# Mutations in a minibinder designed against a Planctomycetia ATP-binding cassette protein

The target was an ATP-binding cassette domain-containing protein from Planctomycetia, possibly a single domain of it.

Target sequence: MEAPLLELRNVDVSFGSQPILRGINLTIRSGETVSIIGESGCGKTVLLKLLVGLLQPSAGEILFEGADLGDLSTFKLGSIRRRIGFLFQGAALFDSLTVYENIAFGVRLLRKFDEKHIREIVHLHLAEVGLPENSVSKMPSELSGGMKKRVGLARALALNPDVMLYDEPTTGLDPIMTDVINDLILQTRAKRPLTSVVVTHEMRTVRKVADRVLMLFPASRLTDSESQVLFDGSVAGLADASDPRIKQFIEGDARVLVKT

Starting binder sequence: SKELRKKAMEALEKVLLKIEGMEEAVLWLADAESSLVILKEAIKEVKNKDPKIEKYGKEVLEAYEKGDVKGLEKVEEKV

This is the structural model for those sequences.
């Protein structure tokens, strides 16, 4: 068996006395696109933050390529973090910087490239996300939500990551822009050896981009013996799952889509 | 010093995590020079949005420039 790229071993996360994640065991293999689904508040975003070391577990271990993130120096953790791109739900652009300056920001901090090469990197990734060259001088306030997402993606890709984490990448977008973002997730994976984790509640995205689906259930509604990971399998297997909680989640998403 | 740099990065991380949309900047924290660049941008981002967090960011910058490890610890505790 190949060693996993990312592994959680008996991971707990609590904020004060409030348990969010309880006894999570999970592996992610190099090259797969894993979608994480579940109700709001079940810990999906918390899980993403653990994977990139932005949050420390209350108990258990997070391993990246076999190295426990909790044992790493700040320097080594920073080295791993730079291999991980993260598209935040709100796009997380620097409002005081242009599109160009946003995309260039992290690459410039590497201090590996002169400004000519940084310009080439910026324009390469701007084109990759389908934005016109004249976008570079715009401020985030001049961008639609879909354009902000694409700038955020270009900024993350500019660091040439091995792993992409997407936090609700299509939430709040119209159907056309949802298709554009989902296509970009697929295209990004196709161009490079990339491992991806996509947190979403949108089954359209899951069906289009995921190799594997993990469903989390809120820890507060589980007995002590139940696993918080209700499902781990293929998209086809999810559709055939008999667990009423899975069916209810899938049906709720379908009713929202039909109701308009 | 190593201790100064470590405390500066810790205080900066806490300040950045209080700013919506600046969590990604934490991913770029690798050394003191990049931390100063990130800190200066973070102060701009919170201007007119959160005067308390803006003040903490300026205190981190000032303490780091002075070599004031205790000052950095004090700001981190406030955040």
């Amino acid at each position: 068996m190949e060693a996993p790229l990312l592994e959680l071993r008996n991971v707990d996360v609590s904020f004060g006395s409030q348990p969010i994640l309880r006894g999570i065991n999970l592996t992610i293999r190099s090259g797969e696109t894993v979608s994480i689904i579940g109700e709001s508040g079940c810990g999906k975003t918390v899980l993403l933050k653990l994977l990139v070391g932005l949050l420390q577990p209350s108990a258990g271990e997070i391993l990246f390529e076999g190295a426990d993130l909790g044992d790493l120096s700040t320097f080594k953790l920073g080295s791993i973090r730079r291999r991980i791109g993260f598209l935040f739900q709100g796009a997380a652009l620097f409002d005081s910087l242009t599109v160009y300056e946003n995309i260039a920001f992290g690459v410039r901090l590497l201090r590996k490239f002169d400004e000519k090469h940084i310009r080439e990197i910026v324009h390469l990734h701007l084109a990759e996300v389908g934005l016109p060259e004249n976008s570079v001088s715009k401020m985030p306030s001049e961008l639609s939500g879909g354009m902000k997402k694409r700038v955020g993606l270009a900024r993350a890709l500019a660091l040439n990551p091995d792993v992409m984490l997407y936090d609700e990448p299509t939430t709040g977008l119209d159907p056309i822009m949802t298709d554009v973002i989902n296509d970009l997730i697929l295209q990004t994976r196709a161009k490079r050896p990339l491992t991806s984790v996509v947190v979403t509640h949108e089954m359209r995205t899951v069906r289009k981009v995921a190799d594997r689906v993990l469903m989390l259930f809120p820890a507060s509604r589980l007995t002590d013996s139940e696993s918080q990971v209700l499902f781990d399998g293929s998209v086809a297997g999810l559709a055939d799952a008999s667990d009423p909680r899975i069916k209810q989640f899938i049906e709720g998403d379908a009713r929202v889509l039909v109701k308009t | 010093s190593k201790e100064l740099r470590k405390k500066a990065m810790e205080a900066l991380e806490k300040v950045l995590l209080k700013i919506e949309g600046m969590e990604e900047a934490v991913l770029w924290l690798a050394d003191a020079e990049s931390s100063l660049v990130i800190l200066k941008e973070a102060i701009k981002e919170v201007k007119n949005k959160d005067p308390k967090i803006e003040k903490y960011g300026k205190e981190v910058l000032e303490a780091y420039e002075k070599g004031d490890v205790k000052g950095l610890e004090k700001v981190e505790e406030k955040v």

All structures and binding effects were predicted from computer-built interfaces, and none was measured.

## 1. Ser34Met

Ser34, in the binder's third helix, rested against target Leu109. The modeled complex suggested that Ser34Met greatly loosened binding relative to the starting design. The candidate could not be placed reliably on the target, so its contacts were unknown. Methionine may have been too long for the space beside Leu109.

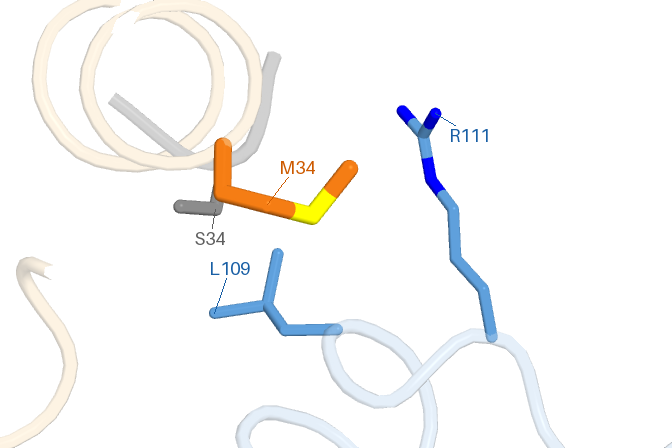
Ser34Met near target Leu109 and Arg111, with the old side chain gray, the new one orange and target residues blue. The close-ups each come from a single predicted structure, whose polar contacts are dashed; a bond that most other predictions lack is treated as absent in the text.

## 2. Glu33Leu

The neighboring binder residue, Glu33, lay against target Arg111. As for Glu33Leu, the binder ended up with far worse predicted binding, and no dependable binding mode emerged. Leucine could not offer the arginine a complementary charge, which may explain the loss.

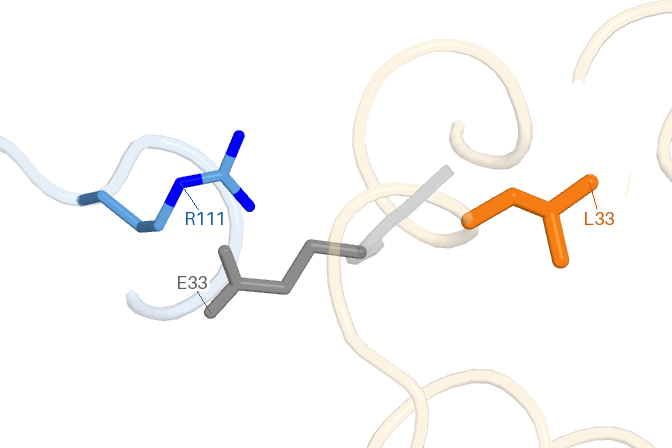
Glu33Leu near target Arg111, with the variant laid onto the earlier design's pose.

## 3. Glu33Thr

The same binder glutamate beside target Arg111 was replaced by a small polar residue. With Glu33Thr, the binder was expected to bind much less avidly, and its placement was again uncertain. Since both leucine and threonine fared poorly, the position probably needed glutamate's charge or reach, and polarity alone was insufficient.

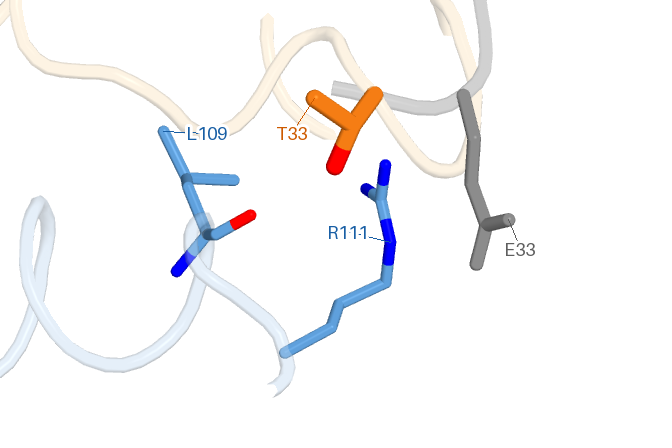
Glu33Thr near target Leu109 and Arg111, with the variant laid onto the earlier design's pose.

## 4. Glu41Gln

Binder Glu41, in the third helix, lay against target Phe94, Leu97 and Phe105 and hydrogen-bonded to target Ser96. On this prediction, Glu41Gln made binding much stronger, and the candidate became the working design.

Glutamine kept the same partners. Elsewhere, binder Ser34 gained a hydrogen bond to target Arg111, and binder Glu45 eased away from target Asp95. A neutral amide may have been easier to bury among hydrophobic residues while preserving the bond to Ser96.

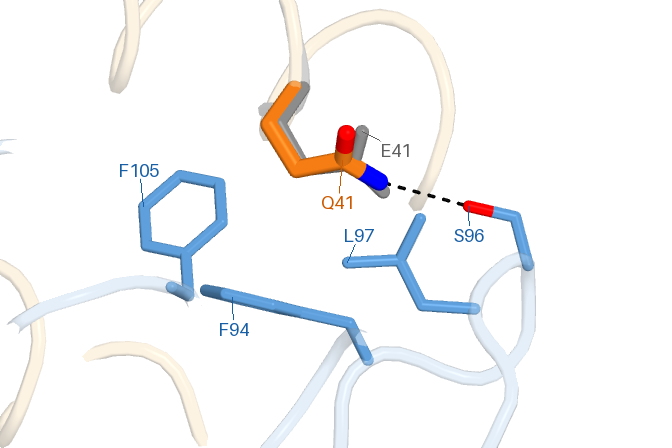
Glu41Gln with target Phe94, Ser96, Leu97 and Phe105.

## 5. Lys6Glu, Glu24Val and Trp28Phe

Binder Lys6, in the first helix, had no persistent target partner. In the second helix, Glu24 met target Phe88 and formed a salt bridge with Arg155, while Trp28 contacted target Phe94, Phe105, Gly106, Arg155 and Leu159. The candidate was predicted to associate more readily than the working design, which it replaced.

Val24 gave up the salt bridge but touched target Phe88, Ala92 and Phe94. Phe28 kept the tryptophan's partners except Leu159, and Glu6 made no lasting contact. Nearby contacts rearranged, with binder Leu17 and Glu23 reaching target Leu54. Valine plausibly suited its nonpolar surroundings, although no mutation could be credited individually.

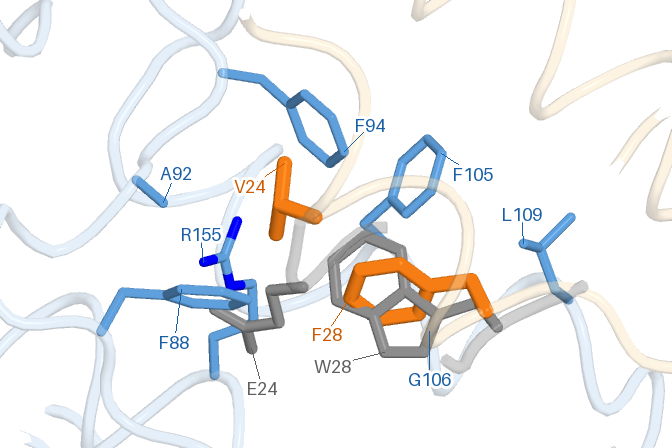
Trp28Phe and Glu24Val with target Phe88, Ala92, Phe94, Phe105, Gly106, Leu109 and Arg155.

## 6. Glu33Trp and Ile38Phe

In the working design, Glu33 formed a salt bridge with target Arg111, and Ile38, further along the third helix, sat against target Phe105 and Leu109. The modeled complex suggested that Glu33Trp with Ile38Phe loosened binding considerably.

Trp33 only grazed Arg111, whereas Phe38 retained the isoleucine's partners. Binder Gln41 also lost target Phe94. The missing salt bridge fitted the earlier results at position 33, but crowding by Phe38 could have contributed.

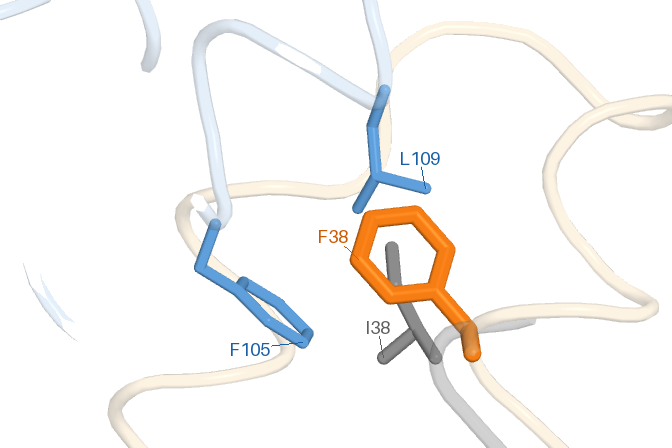
Ile38Phe with target Phe105 and Leu109.

## 7. Phe28Met and Gly57Leu

Binder Phe28 contacted target Phe94, Phe105, Gly106 and Arg155, while Gly57, in the fourth helix, had no regular target contact. As for Phe28Met with Gly57Leu, the binder ended up with better predicted binding, and both mutations were carried forward.

Met28 exchanged target Phe94 for Leu109. Binder Met22 regained Phe94, and Val24 reached target Arg155. Flexible methionine may have fitted this site more comfortably than a ring. Alternatively, Leu57, which stayed clear of the target, may have steadied its helix, since leucine favors helices more than glycine does.

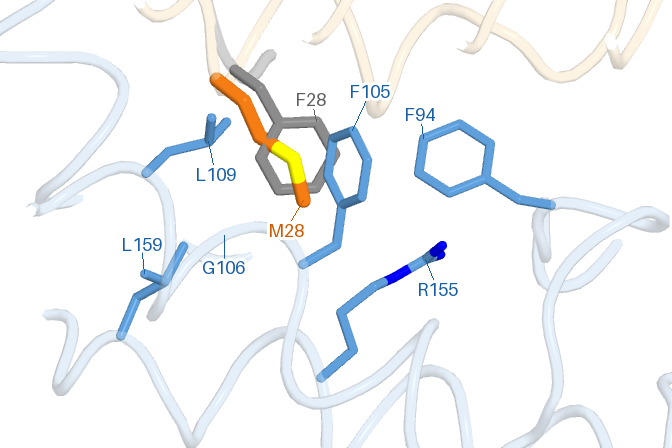
Phe28Met with target Phe94, Phe105, Gly106, Leu109, Arg155 and Leu159.

## 8. Glu13Lys

Glu13, in the binder's first helix, formed a salt bridge with target Arg81. With Glu13Lys, the binder was expected to bind far less avidly. It adopted a different pose, in which Lys13 merely brushed target Phe105. Turning an attraction to Arg81 into a repulsion probably disfavored the original arrangement.

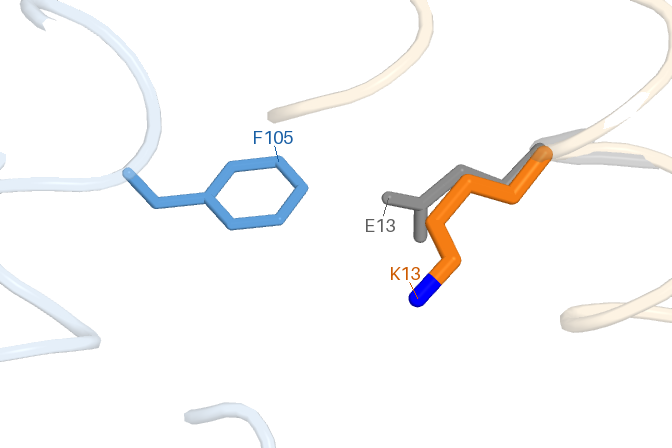
Glu13Lys near target Phe105, with the old binder laid onto the new pose.

## 9. Glu13Asp, Leu17Gln, Val24Ala and Ser34Thr

Binder Glu13 paired with target Arg81, and Leu17 skimmed target Leu54. Val24 contacted target Phe88, Ala92, Phe94 and Arg155, and Ser34 adjoined target Leu109. On this prediction, the four mutations together made binding much weaker.

Asp13 preserved the salt bridge and added target Thr74, Gln17 settled against Leu54, and Thr34 stayed beside Leu109. Ala24, however, retained only Phe88. The reduced hydrophobic contact at position 24 was the most visible explanation, although it was not tested alone.

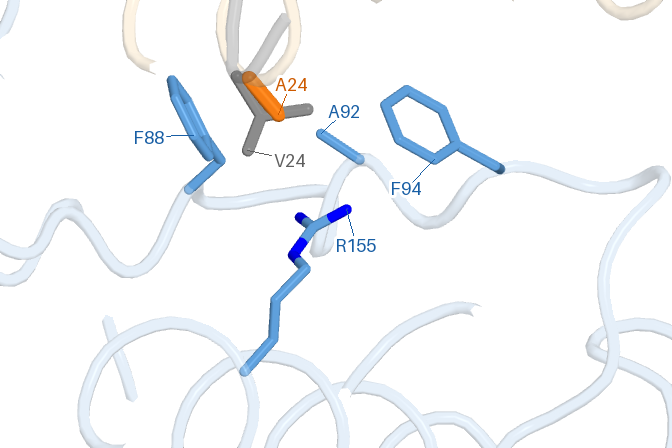
Val24Ala with target Phe88, Ala92, Phe94 and Arg155.

## 10. Glu45Arg

Binder Glu45, in the third helix, lay against target Phe94 and hydrogen-bonded to Ser96 and to the backbone of Asp95 and Ser96, despite the nearby negative charge of Asp95. The Glu45Arg candidate was predicted to associate far less readily than the working design.

Arg45 made only glancing contact with target Leu93 and Asp95. Binder Lys49 lost its salt bridge to Asp95, and binder Met28 lost target Leu109. The carboxylate's ability to accept hydrogen bonds from this loop apparently mattered more than matching the charge of Asp95.

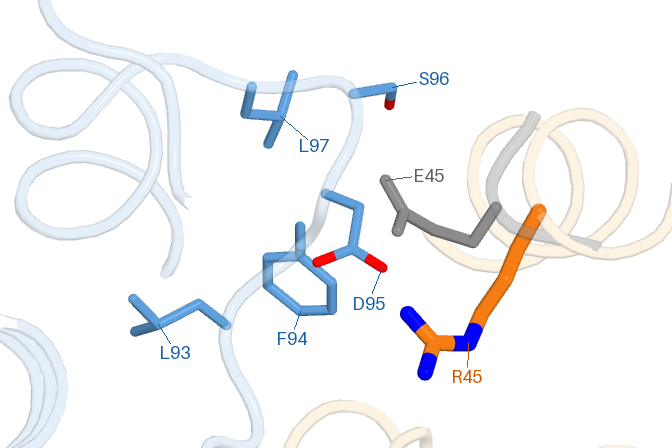
Glu45Arg with target Leu93, Phe94, Asp95, Ser96 and Leu97.

## 11. Ala30Leu and Gln41Glu

Ala30, in the loop after the binder's second helix, touched target Arg82. Gln41 hydrogen-bonded to target Ser96 and lay against Leu97 and Phe105. The modeled complex suggested that Ala30Leu with Gln41Glu left binding essentially unchanged, and the working design was retained.

Both new residues kept their predecessors' partners, while binder Met28 lost target Leu109. The contacts did not explain why restoring glutamate cost so little, given candidate 4. Leu30 may have compensated, or glutamine's advantage may have depended on the earlier sequence.

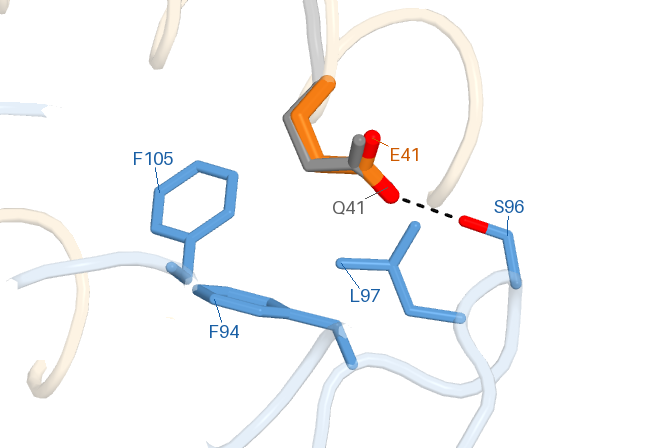
Gln41Glu with target Phe94, Ser96, Leu97 and Phe105.

## 12. Glu10Ile

Glu10, in the binder's first helix, made marginal contact with target Thr74. As for Glu10Ile, predicted binding ended up about as good as before, and the mutation was not kept. Isoleucine likewise only grazed Thr74, suggesting that the position was too peripheral for a hydrophobic side chain to help.

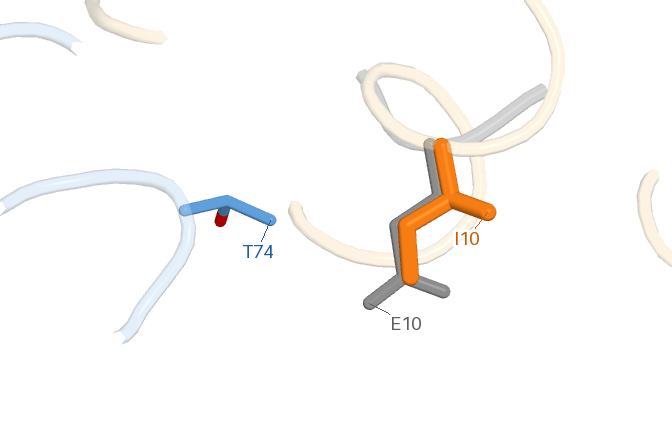
Glu10Ile near target Thr74.

## 13. Lys2Glu, Glu20Pro, Leu27Met and Ile53Gln

Binder Leu27, in the second helix, contacted target Val52, Leu54, Arg81, Phe86 and Phe88. Lys2 in the first helix, Glu20 in the following loop and Ile53 in the fourth helix had no consistent target partners. With these four mutations, the binder was expected to bind more avidly, and the candidate became the working design.

Met27 kept Val52, Leu54 and Arg81 and traded the phenylalanines for target Ile84, while binder Gln41 regained target Phe94. The other new residues stayed off the interface. The gain could have come from methionine's fit or from indirect effects, such as Pro20 stiffening its loop.

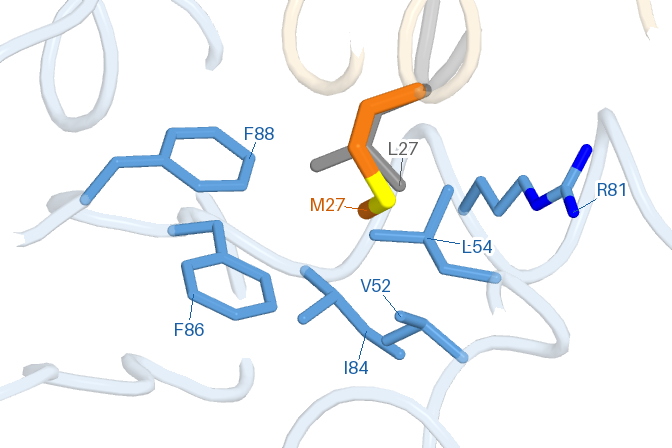
Leu27Met with target Val52, Leu54, Arg81, Ile84, Phe86 and Phe88.

## 14. Glu23Ser, Leu29Glu, Glu33Ser and Glu45Leu

Binder Glu23, in the second helix, formed a salt bridge with target Lys49 and touched Leu54 and Phe88, while loop residue Leu29 brushed target Gly78. Glu33 lay against target Arg111, and Glu45 hydrogen-bonded to the target's Asp95–Ser96 loop. On this prediction, the mutations made binding far weaker.

No trustworthy complex was obtained. Removing interface carboxylates was the likely cause, particularly as single replacements at positions 33 and 45 had already been damaging.

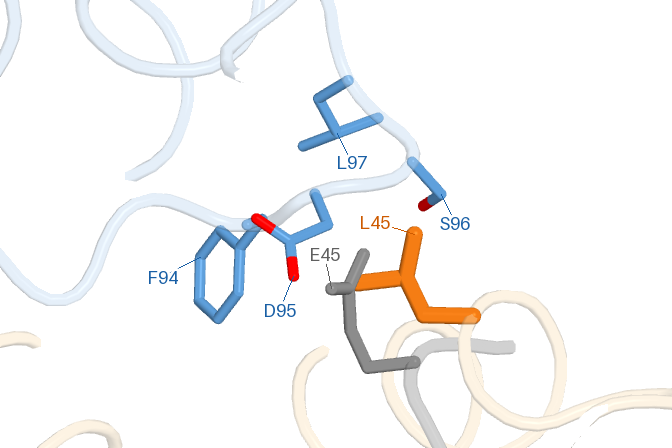
Glu45Leu near target Phe94, Asp95, Ser96 and Leu97, with the variant laid onto the earlier design's pose.

## 15. Met27Asp and Asp31Glu

Binder Met27 rested among target Val52, Leu54, Arg81 and Ile84, and loop residue Asp31 formed a salt bridge with target Arg111. The candidate carrying Met27Asp and Asp31Glu was predicted to associate much less readily than the working design.

Asp27 made only faint contacts, and Glu31 switched to target Arg82. Binder Glu23 and Met28 lost target Leu54 and Leu109, respectively. A short, charged residue probably suited the largely hydrophobic site at position 27 poorly, although losing the bridge to Arg111 may also have mattered.

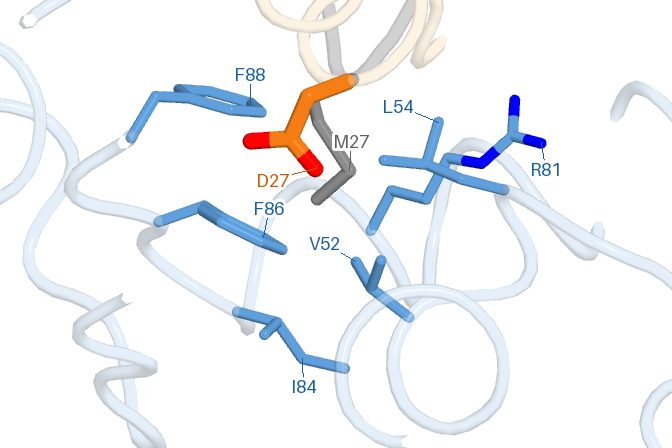
Met27Asp with target Val52, Leu54, Arg81, Ile84, Phe86 and Phe88.

## 16. Glu10Arg, Glu13Pro, Ala25Val and Met28Phe

Binder Glu10 skimmed target Thr74, and Glu13 paired with target Arg81. In the second helix, Ala25 touched target Phe94, and Met28 contacted target Phe105, Gly106, Leu109 and Arg155. The modeled complex suggested that these mutations loosened binding sharply.

The binder shifted, leaving Arg10 and Pro13 without stable partners. Val25 moved to target Arg81, and Phe28 to the patch around target Val52, Leu54, Phe86 and Phe88. Because Phe28 had been accommodated earlier, Pro13 was a likelier cause, as it removed a salt bridge and could distort the helix.

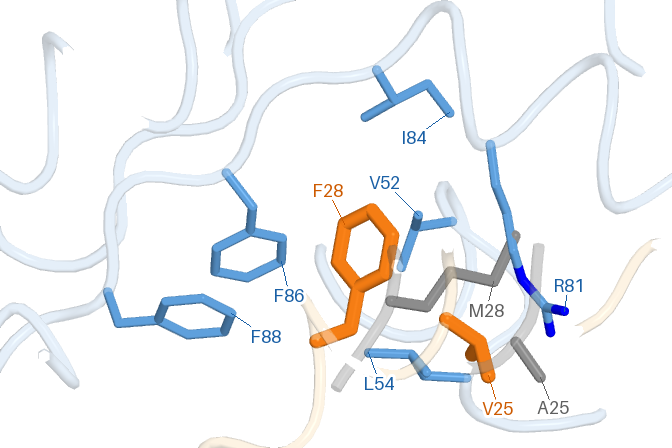
Met28Phe and Ala25Val with target Val52, Leu54, Arg81, Ile84, Phe86 and Phe88, with the old binder laid onto the new pose.

## 17. Glu6Ala, Glu13Arg, Val26Ile and Ile38Val

Binder Glu6 lightly touched target Thr74, and Glu13 paired with target Arg81. Val26, in the second helix, met target Leu54, and Ile38 lay against target Phe105 and Leu109. As for this combination, the binder ended up with far worse predicted binding.

It docked differently, with Ile26 against target Phe105 and the other new residues making no sustained contact. The change of pose echoed Glu13Lys and suggested charge reversal opposite Arg81 as a cause, without excluding the other mutations.

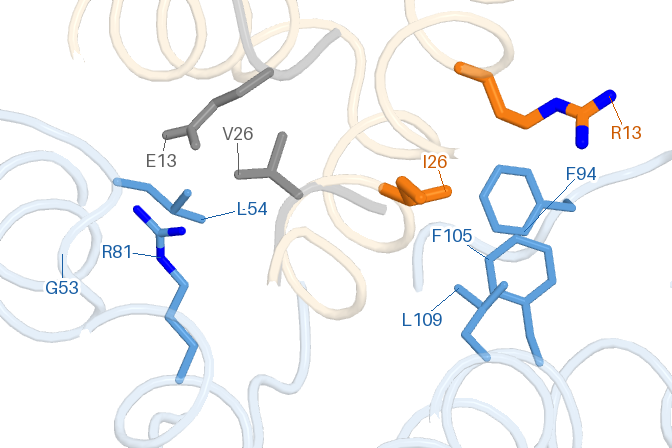
Val26Ile and Glu13Arg with target Gly53, Leu54, Arg81, Phe94, Phe105 and Leu109.

## 18. Met22Phe, Val26Ile, Met27Trp and Glu45Leu

In the binder's second helix, Met22 touched target Phe94, Val26 touched target Leu54, and Met27 contacted target Val52, Leu54, Arg81 and Ile84. Glu45 hydrogen-bonded to the target's Asp95–Ser96 loop. With these mutations, the binder was expected to bind much less avidly.

Its position on the target could not be established. The larger side chains may have overcrowded the second helix's contact surface, and Leu45 could not reproduce the glutamate's hydrogen bonds. These effects could not be separated.

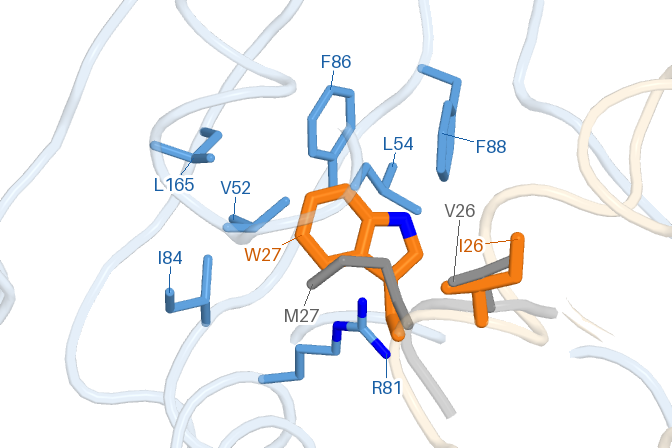
Met27Trp and Val26Ile with target Val52, Leu54, Arg81, Ile84, Phe86, Phe88 and Leu165.

## Final design and the target's preferences

Candidate 13 was the best design overall, with a confidently modeled interface and far better predicted binding than the start. It carried Lys2Glu, Lys6Glu, Glu20Pro, Glu24Val, Leu27Met, Trp28Met, Glu41Gln, Ile53Gln and Gly57Leu.

Final binder sequence: SEELREKAMEALEKVLLKIPGMEVAVMMLADAESSLVILKQAIKEVKNKDPKQEKYLKEVLEAYEKGDVKGLEKVEEKV

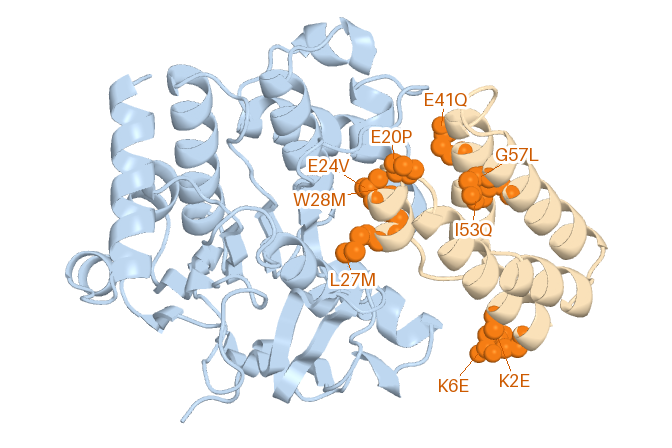
The final complex, with the target pale blue, the binder pale orange and side chains that differ from the start as orange spheres.

The predictions favored moderately sized hydrophobic side chains along the binder's second helix: Val24 against target Phe88, Ala92 and Phe94, Met27 against target Val52, Leu54 and Ile84, and Met28 against target Phe105 and Leu109. Each arrived alongside other mutations, so its individual value remained uncertain. On the third helix, binder Val37 and Ile38 also covered Phe105 and Leu109, and small Ser34 was preferred to methionine.

Around this core, the predictions favored acidic binder residues, with Glu13 facing target Arg81, Glu33 and Asp31 facing target Arg111, and Glu45 accepting hydrogen bonds from the target's Asp95–Ser96 loop. Binder position 41 suited a side chain able to hydrogen-bond to target Ser96, with glutamine favored in the only isolated comparison.

The predictions argued most directly against a positive charge at binder position 13 or 45, loss of glutamate at 33, and a long side chain at 34. With less certainty, they also disfavored shrinking position 24 or placing a charged or very bulky residue at 27.